NrdH-redoxin and a nanobody: questions and answers on the binding site

A tryptophan in a helix is the most distinctive residue of this site on NrdH-redoxin, a small archaeal redox protein. Around it the target offers prolines, glycines and valines, a few polar side chains and some charged ones. The binder is a nanobody, which meets the target with its three variable loops (CDR1 to CDR3) and part of its framework.

Target, NrdH-redoxin: MTRVVVYTAPNSEWCEKVKQFLKENDIRFDEVDLSKEPERIRELEQKSGQRGVPVIDVDGVIVVGFDEEKLIKALHL
Binder, starting design: EVQLLESGGGLVQPGGSLRLSCAASGRTERIPATGWFRQAPGKGREFVATIHLPGDTAYYGDSVKGRFTISRDNSKNTAYLQMNSLRAEDTAVYYCAAFRFEKRPNQIRLLDLYWGQGTQVTVSS

Backbone model:
């Protein structure tokens, strides 16, 4: 079972594009909205090496930004 | 730089109401989210509410849904938290937070997170 976590922030068309892409492909995910959980910004930095969102963690494979090609590869689509 | 000043805290009876204000000053452009967090003695900081711009979409922590309402007056750079049906467990220091983001190719990056100094809310039991 693939575990997918998406780190997001408000007012980001890229975050919305990632979530829509995952929904359209029937990929279940947990969302971490950093405006609701600012303490998890450190976790984002540790996983991805930077403070930008979206960041998608697919079973430990980290995709930074909306990168459809990398998402397809990580999700085996 | 942004300064946040909370006000409106105080002592209130269970079942009562308070309205908190968070006035922002300084460079307030490009802050797409303002929120409220609280910290009770001996506990970690808890998410209370956030309001996203544009569109004023509001989100609430489970413990306050239906009792608290977050709103914003953009002309005054001020966010408000209307707290109704207050309970003893709502006793905490309430902090305002503001988030500044920069747009980047295919992402946005958190530039700054600003916190107010806090305002005490005490609900006597």
């Amino acid at each position: 079972m693939t575990r997918v976590v998406v780190y997001t922030a408000p007012n980001s068309e890229w975050c919305e594009k990632v979530k829509q892409f995952l929904k359209e492909n029937d990929i279940r995910f947990d969302e971490v909205d950093l405006s609701k959980e600012p303490e998890r910004i450190r976790e984002l930095e540790q996983k991805s090496g930077q403070r930008g969102v979206p960041v998608i963690d697919v079973d430990g494979v980290i995709v930074v930004g909306f990168d459809e090609e990398k998402l397809i590869k990580a999700l085996h689509l | 730089e942004v300064q946040l000043l909370e006000s409106g805290g105080g002592l209130v009876q269970p079942g009562g109401s308070l309205r908190l204000s968070c006035a922002a000053s300084g460079r307030t452009e490009r802050i797409p989210a303002t929120g409220w967090f609280r910290q009770a003695p001996g506990k970690g900081r808890e998410f209370v509410a956030t309001i996203h711009l544009p569109g004023d979409t509001a989100y609430y922590g489970d413990s306050v849904k239906g009792r608290f309402t977050i709103s914003r007056d953009n002309s005054k750079n001020t966010a408000y938290l209307q707290m109704n049906s207050l309970r003893a467990e709502d006793t905490a220091v309430y902090y305002c937070a503001a988030f500044r983001f920069e747009k980047r190719p295919n992402q946005i990056r958190l530039l700054d997170l600003y916190w107010g100094q806090g305002t005490q809310v005490t609900v006597s039991s």

That tryptophan is Trp14. Both chains are numbered sequentially from their first residue, so the nanobody numbers follow no antibody scheme. The structures and the binding outcomes alike are computed from modelled interfaces, not measured. Each mutant is compared with the parent, the best design so far, which at first is the starting design.

1. In the parent, the binder's Ala33 (CDR1) rests on the target's Pro10. Leu110 (CDR3) lies against Ile41 and Arg51 and pairs backbone to backbone with Arg51. If the mutant carries A33G + L110R, is the binder predicted to hold the target more firmly?
Result: No, less firmly, by prediction. The model gives no dependable placement for either new residue, so there are no new contacts to read. One plausible reason is that arginine brings a positive charge close to the target's own Arg51, but the two swaps are not tested apart. The parent stays.

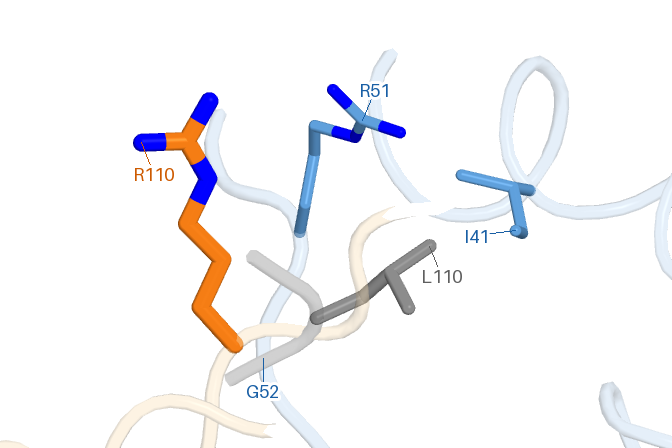
The L110R swap, with the old side chain in gray, the new one in orange and the target's Ile41, Arg51 and Gly52 in blue. Here and below, any dashes link polar atoms that lie close in one sampled model; a bond that most other predictions lack is treated as absent in the text.

2. The binder's His52 (CDR2) sits on the target's Pro10 and hydrogen-bonds to Ser35, while Phe99 (CDR3) covers Ser35 and Pro38. Is predicted binding preserved in the H52W + F99I mutant?
Result: Yes, essentially preserved, according to the model. Trp52 covers Pro10 and Ser35 without the hydrogen bond, and Ile99 only grazes Leu34, Ser35 and Pro38. Elsewhere, the binder's Arg45 gains a salt bridge with Glu39, while Ala33 and Phe101 come away from Pro10. Gains and losses may roughly cancel. The parent stays.

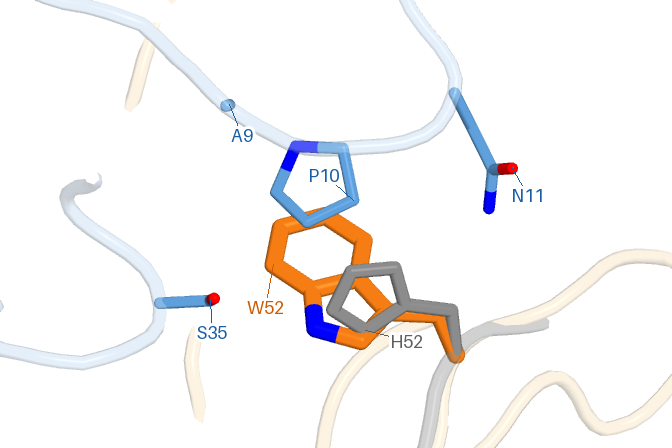
The H52W swap, with the old binder laid onto the new pose, beside the target's Ala9, Pro10, Asn11 and Ser35.

3. The binder's Pro54 (CDR2) lightly brushes the target's Asn11. Gln107 (CDR3) skims a wide stretch that includes Trp14, Gln50, Gly52, Val53, Val64 and Gly65. Can you tell me, please, whether predicted binding gets worse or better with P54T + Q107W?
Result: Most likely neither. Thr54 still only brushes Asn11, while Trp107 now lies on Trp14 and Gly65. Against that, the binder's Asn106 loses its backbone pairing with Phe66, and Arg109 leaves Arg51. The new aromatic contact is perhaps paid for by these losses. The parent stays.

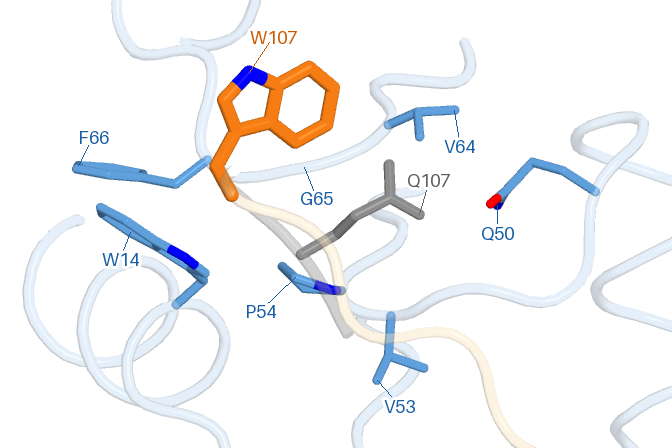
The Q107W swap, shown with target residues that include Trp14, Val53, Val64, Gly65 and Phe66.

4. The binder's Tyr59 (CDR2) rests on the target's Lys36, and Phe99 covers Ser35 and Pro38. Consider Y59H + F99L. Does this mutant raise, lower or preserve predicted binding?
Result: It lowers it, in the model's estimate. Neither new side chain can be placed reliably, so the contacts explain little. Both are smaller than the ones they replace, which may cost coverage. Still, the small Ile99 holds level in trial 2 beside a different partner, so the blame cannot be assigned. The parent stays.

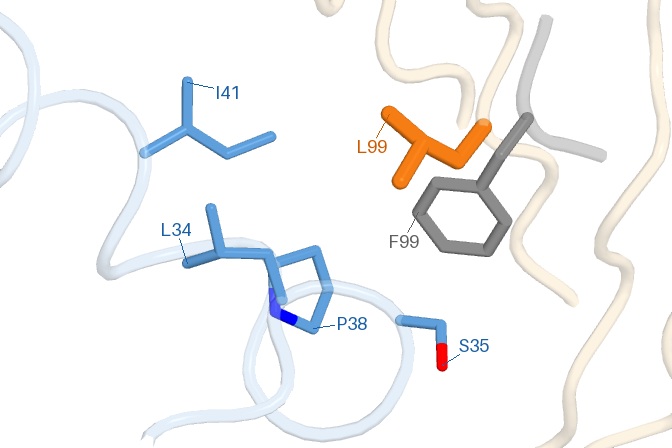
The F99L swap, shown with the target's Leu34, Ser35, Pro38 and Ile41.

5. The binder's Ile108 (CDR3) lies against the target's Ser12 and Val53, and pairs backbone to backbone with Val53. I would appreciate it if you could let me know whether I108S tends to improve or spoil predicted binding.
Result: It tends to improve it, by a plain margin in the prediction. Ser108 keeps the backbone pairing and adds a hydrogen bond to Ser12. Pro32 also settles on Pro10, although Phe101 leaves Pro10 and Arg109 loses its closer contact with Arg51 and Gly52. The likely reason is that a small polar side chain suits polar Ser12. I108S is carried forward, and the design that holds it is the new parent.

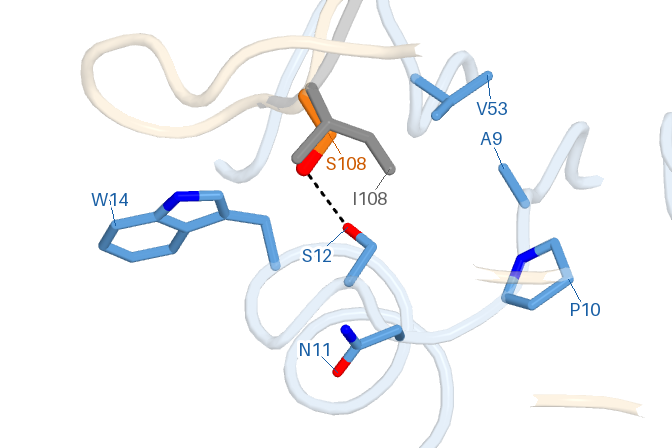
The I108S swap, shown with target residues that include Pro10, Ser12, Trp14 and Val53.

6. The binder's Asn106 (CDR3) touches the target's Gly65 and Phe66. It pairs with Phe66 through its backbone, and its side chain also hydrogen-bonds to the backbone of Phe66. With N106G, is the binder expected to hold the target more firmly?
Result: No, less firmly, by prediction. Gly106 keeps the backbone pairing but loses everything else. Glycine has no side chain to make the other contacts, which probably accounts for the drop. The parent stays, with Asn106 in place.

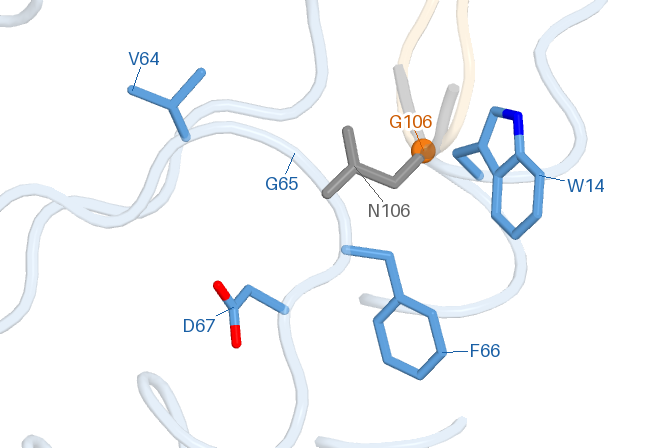
The N106G swap, shown with the target's Trp14, Val64, Gly65, Phe66 and Asp67.

7. Phe99 still covers the target's Ser35 and Pro38. Leu110 touches Ile41 and keeps its backbone pairing with Arg51. Is predicted binding preserved in the F99K + L110I mutant?
Result: No, it is much reduced in the model. No trustworthy pose comes out for either residue. Lysine puts a positive charge where a greasy ring sat against Pro38, and that is a reasonable suspect. Isoleucine is a far milder change, but the pair is not separated. The parent stays.

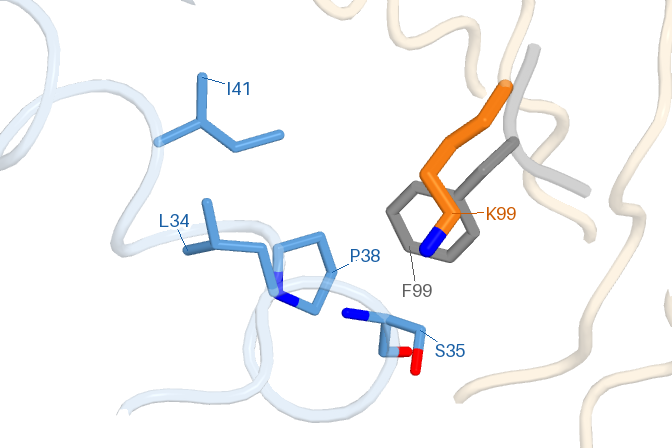
The F99K swap, shown with the target's Leu34, Ser35, Pro38 and Ile41.

8. Ser108, now part of the parent, hydrogen-bonds to the target's Ser12 and pairs through its backbone with Val53. Can you tell me, please, whether predicted binding gets worse or better with S108K?
Result: Worse, most likely, and by a large margin. The modelled position of Lys108 is too uncertain to show what it touches. Lysine is long and charged where serine is small and neutral, so it probably fits badly here. The parent stays.

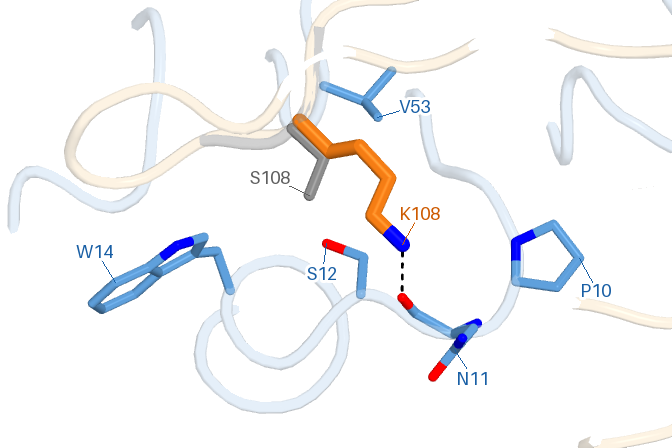
The S108K swap, shown with the target's Pro10, Asn11, Ser12, Trp14 and Val53.

9. His52 sits on the target's Pro10 and hydrogen-bonds to Ser35, while Leu110 touches Ile41 and pairs with the backbone of Arg51. Consider H52F + L110E. Does this mutant raise, lower or preserve predicted binding?
Result: It lowers it sharply, by the model's reckoning. Again no reliable placement emerges for the new residues. Glutamate sets a charge against greasy Ile41, which may hurt, but the share owed to H52F is unknown. The parent stays.

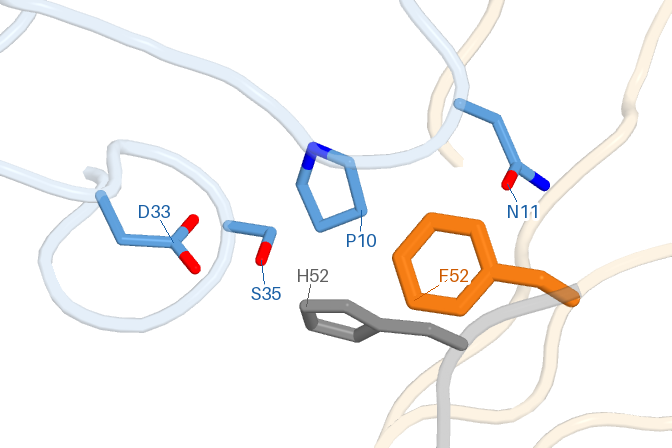
The H52F swap, shown with the target's Pro10, Asn11, Asp33 and Ser35.

10. The same His52, with its contacts to the target's Pro10 and Ser35, changes together with Phe99, which covers Ser35 and Pro38. I would appreciate it if you could let me know whether H52N + F99W tends to improve or spoil predicted binding.
Result: It tends to spoil it, with a large predicted loss. Asn52 does no more than graze Asn11, Trp99 keeps Ser35 but not Pro38, and Pro32 comes off Pro10. Asparagine is shorter than histidine and may fail to reach the old contacts, though F99W could be equally at fault. The parent stays.

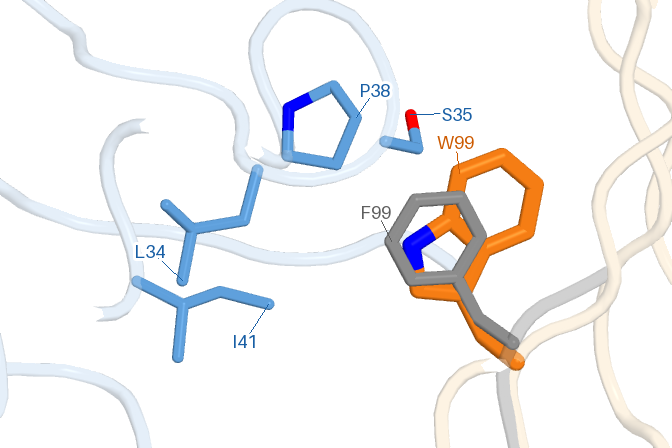
The F99W swap, shown with the target's Leu34, Ser35, Pro38 and Ile41.

11. The binder's Pro32 (CDR1) touches the target's Pro10 and Asn11. With P32S, is the binder expected to hold the target more firmly?
Result: No, about as firmly as before, by prediction. Ser32 stays on Pro10 and gives up Asn11. The contact that remains may be the one that counts, since losing the other changes little. The parent stays, with Pro32.

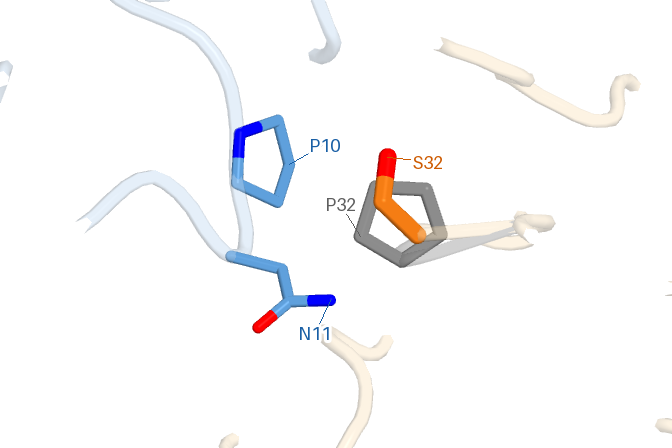
The P32S swap, shown with the target's Pro10 and Asn11.

12. Asn106 touches the target's Gly65 and Phe66 and holds Phe66 by hydrogen bonds from both its backbone and its side chain. Is predicted binding preserved in the N106M mutant?
Result: No, it is greatly reduced in the prediction. Met106 merely grazes Trp14, and all the contacts with Gly65 and Phe66 are gone. Methionine's greasy side chain cannot stand in for asparagine's hydrogen bond, which is probably part of the loss. The parent stays.

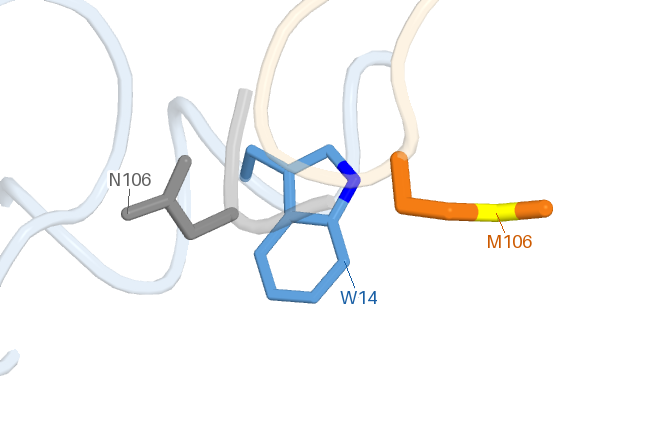
The N106M swap, with the old binder laid onto the new pose, beside the target's Trp14.

13. Phe99 covers the target's Ser35 and Pro38, while Gln107 skims the stretch from Trp14 to Gly65 without settling anywhere. Can you tell me, please, whether predicted binding gets worse or better with F99W + Q107F?
Result: Worse, most likely, and by a wide margin. The model settles on no clear pose for the new pair, so the contacts offer no explanation. Tryptophan is bulkier than phenylalanine and may crowd its spot, but F99W has so far been tried only in company. The parent stays.

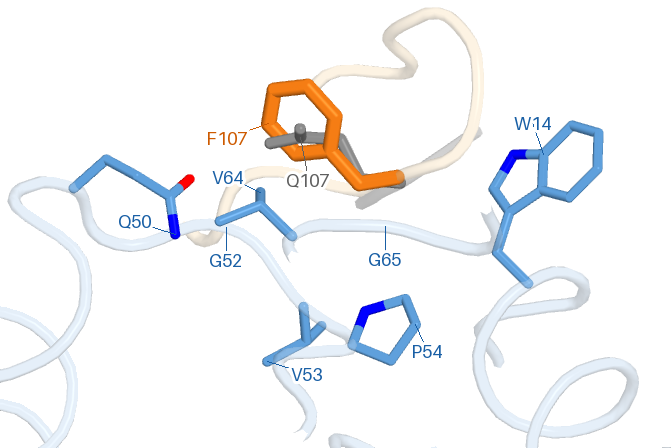
The Q107F swap, shown with target residues that include Trp14, Gln50, Val53, Val64 and Gly65.

14. Gln107 skims the same stretch of the target, and Arg109 (CDR3) lightly brushes Arg51 and Gly52. Consider Q107W + R109T. Does this mutant raise, lower or preserve predicted binding?
Result: It lowers it, in the model. Trp107 lies on Trp14, Gly65, Phe66 and Asp67 and pairs with the backbone of Phe66. Thr109 hydrogen-bonds to Ser12 and pairs with the backbone of Val53. In exchange, Asn106 loses its backbone pairing with Phe66, and Ser108 loses its bonds to Ser12 and Val53. The contacts do not show why this exchange comes out worse. The parent stays.

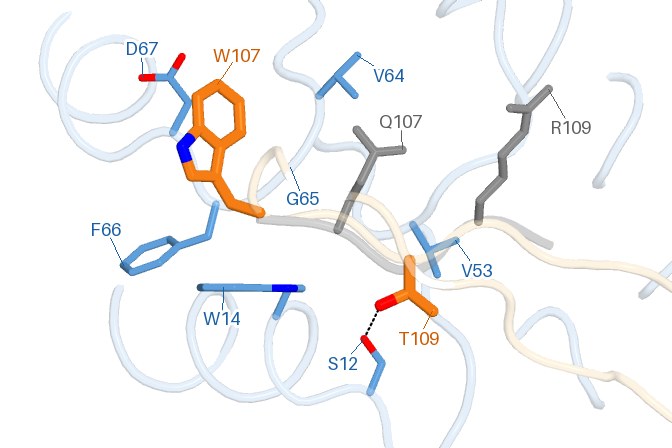
The Q107W and R109T swaps, shown with target residues that include Ser12, Trp14, Val53, Gly65 and Phe66.

15. His52 holds the target's Pro10 and Ser35, and Asn106 holds Gly65 and Phe66. I would appreciate it if you could let me know whether H52L + N106G tends to improve or spoil predicted binding.
Result: It tends to spoil it, and heavily, by prediction. Leu52 stays on Pro10 but has no hydrogen bond to Ser35, and Gly106 keeps only the backbone pairing with Phe66. The backbones of Pro32 and Leu53 gain hydrogen bonds to Asn11, which do not make up the loss. N106G alone already lowers predicted binding, so leucine's inability to replace histidine's hydrogen bond may add to the damage. The parent stays.

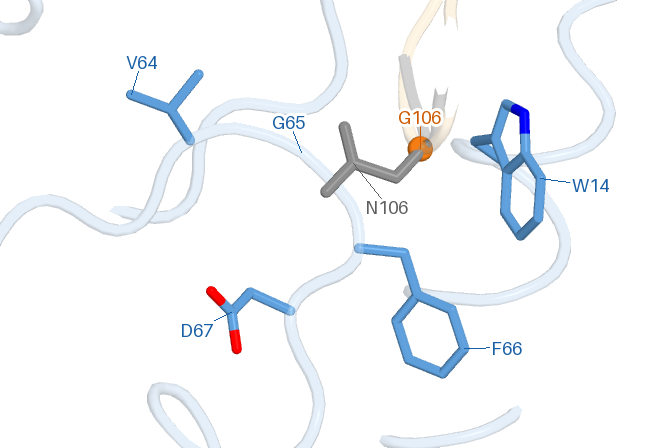
The N106G swap in this mutant, shown with the target's Trp14, Val64, Gly65, Phe66 and Asp67.

16. Gln107 and Arg109 make only passing contact with the target, the first along the stretch from Trp14 to Gly65, the second at Arg51 and Gly52. With Q107M + R109Y, is the binder expected to hold the target more firmly?
Result: Yes, more firmly, by a plain predicted margin. Met107 settles on Gly65, and Tyr109 lies on Arg51 and Gly52. A greasy side chain and an aromatic one probably cover this surface better than the polar pair did, though their shares are unknown. Both swaps are carried forward, so the new parent holds I108S, Q107M and R109Y.

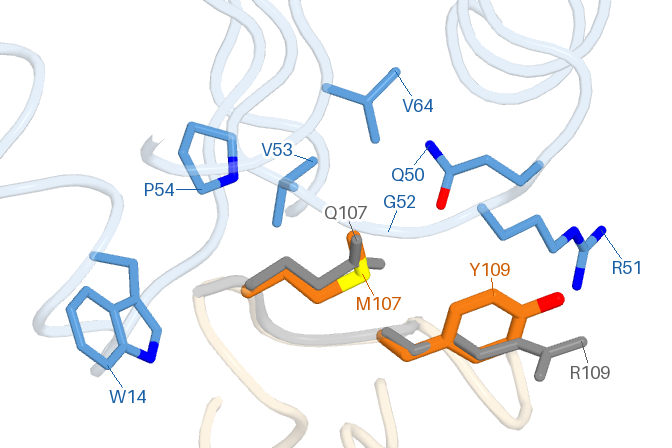
The Q107M and R109Y swaps, shown with target residues that include Trp14, Arg51, Gly52, Val53 and Val64.

17. The binder's Phe101 (CDR3) rests on the target's Ala9, and Ser108 bonds to Ser12 and to the backbone of Val53. Is predicted binding preserved in the F101E + S108Y mutant?
Result: No, it is much reduced in the model. Glu101 just brushes Ala9, Pro10 and Asn11. Tyr108 lies on Gly52 and Val64 but loses both of serine's bonds. Met107 gains Trp14 and a backbone pairing with Phe66, while Asn106 loses its own hold there. Tyrosine may be too large for serine's place, and glutamate trades a greasy ring for a charge; the two effects cannot be split. The parent stays.

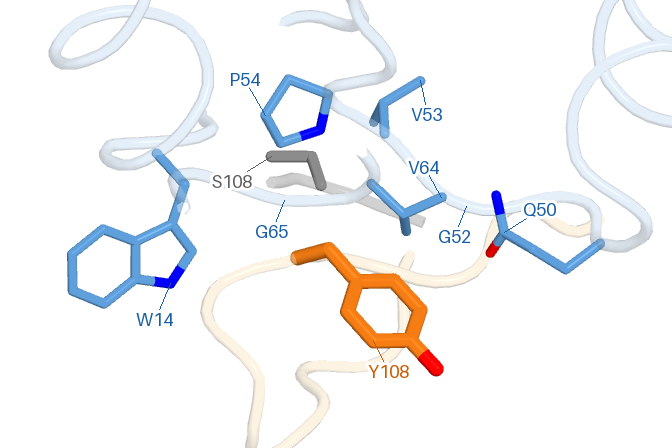
The S108Y swap, with the old binder laid onto the new pose, beside target residues that include Trp14, Gly52, Val53 and Val64.

18. Asn106 touches the target's Gly65 and Phe66 and hydrogen-bonds with Phe66. Leu110 lies on Ile41 and Arg51 and pairs with the backbone of Arg51. Can you tell me, please, whether predicted binding gets worse or better with N106P + L110F?
Result: Better, most likely, by a plain margin. Pro106 gives up Phe66 and lies on Trp14, while Phe110 keeps all of leucine's contacts. The binder's Lys103 now touches Asn11 and hydrogen-bonds to its backbone, and Met107 reaches Val53. Ser108 loses its bond to Ser12, and Tyr109 leaves Arg51. Phenylalanine's larger greasy surface may help at Ile41, but neither swap is tested alone. Both are carried forward into the new parent.

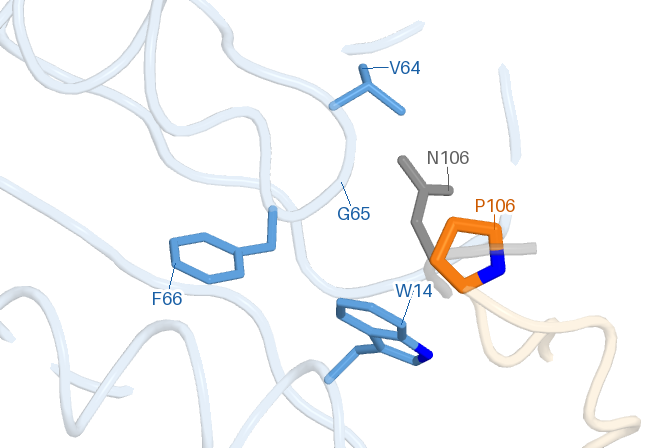
The N106P swap, shown with the target's Trp14, Val64, Gly65 and Phe66.

19. In this parent, Ser108 keeps its backbone pairing with the target's Val53 but no longer bonds to Ser12. Consider S108I, which restores the starting residue. Does it raise, lower or preserve predicted binding?
Result: It lowers it, by prediction. Ile108 touches Ser12 and keeps the pairing with Val53. Elsewhere, Pro32 and Ala33 leave Pro10 and Thr50 leaves Lys36, while Tyr59 gains Pro10. Greasy isoleucine is probably a poorer match for polar Ser12, and the contacts lost elsewhere may add to the cost. The parent stays, with Ser108.

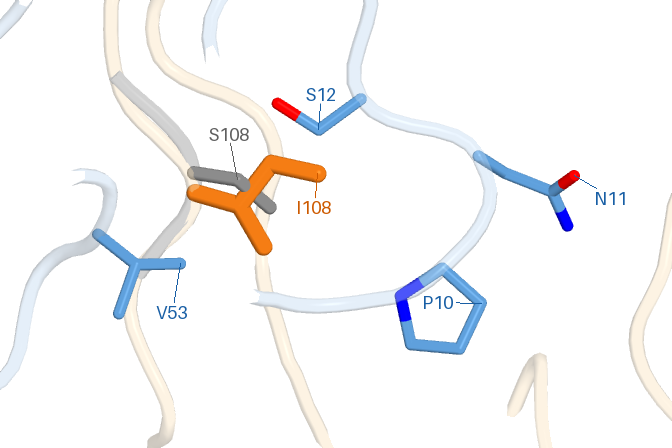
The S108I swap, shown with the target's Pro10, Asn11, Ser12 and Val53.

The overall best is therefore the parent from trial 18, which carries N106P, Q107M, I108S, R109Y and L110F. It is predicted to bind far better than the starting design.

Final design: EVQLLESGGGLVQPGGSLRLSCAASGRTERIPATGWFRQAPGKGREFVATIHLPGDTAYYGDSVKGRFTISRDNSKNTAYLQMNSLRAEDTAVYYCAAFRFEKRPPMSYFLDLYWGQGTQVTVSS

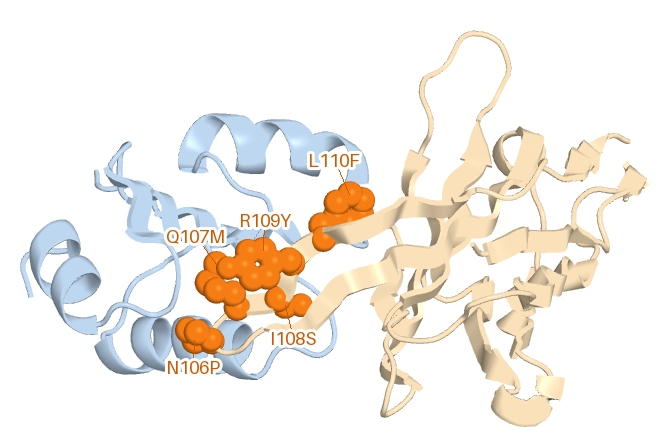
The whole final complex, with the target in pale blue, the binder in pale orange and the side chains that differ from the start as orange spheres.

What does this target want from a binder? The predictions favor a CDR3 that lies closely along it from Trp14 to Ile41, and all five retained swaps fall in that loop.

Position 108, beside Ser12 and Val53, favors a small polar side chain. Serine beats isoleucine in both directions, lysine does badly, and tyrosine does badly alongside F101E. Position 110, against Ile41 and Arg51, favors a greasy side chain, with phenylalanine in the final design. Both mutants that put a charge there fall, though each carries a second swap.

Positions 107 and 109 seem to favor methionine and tyrosine, which were tested only together. Tryptophan at 107 gains contacts but no predicted advantage. At 106, asparagine works through Phe66 and proline through Trp14, the latter only tested with L110F; glycine and methionine are best avoided.

At 99, over Ser35 and Pro38, phenylalanine is the safe choice. Lysine, leucine and tryptophan all appear in mutants that lose, while isoleucine holds level, always with a partner swap. At 52, histidine touches Pro10 and hydrogen-bonds to Ser35. Tryptophan holds level there in company, and the mutants with phenylalanine, asparagine or leucine fall far.

Around Lys36, the final model keeps Phe37, Phe47, Thr50 and Tyr59, and the one mutant that changes Tyr59 loses ground. Phe101 covers Ala9, Pro10 and Leu34, so a charge looks unwise there. Lys103 pairs with Glu13 of opposite charge, a contact worth keeping. Position 32 is more forgiving, since serine does about as well as proline.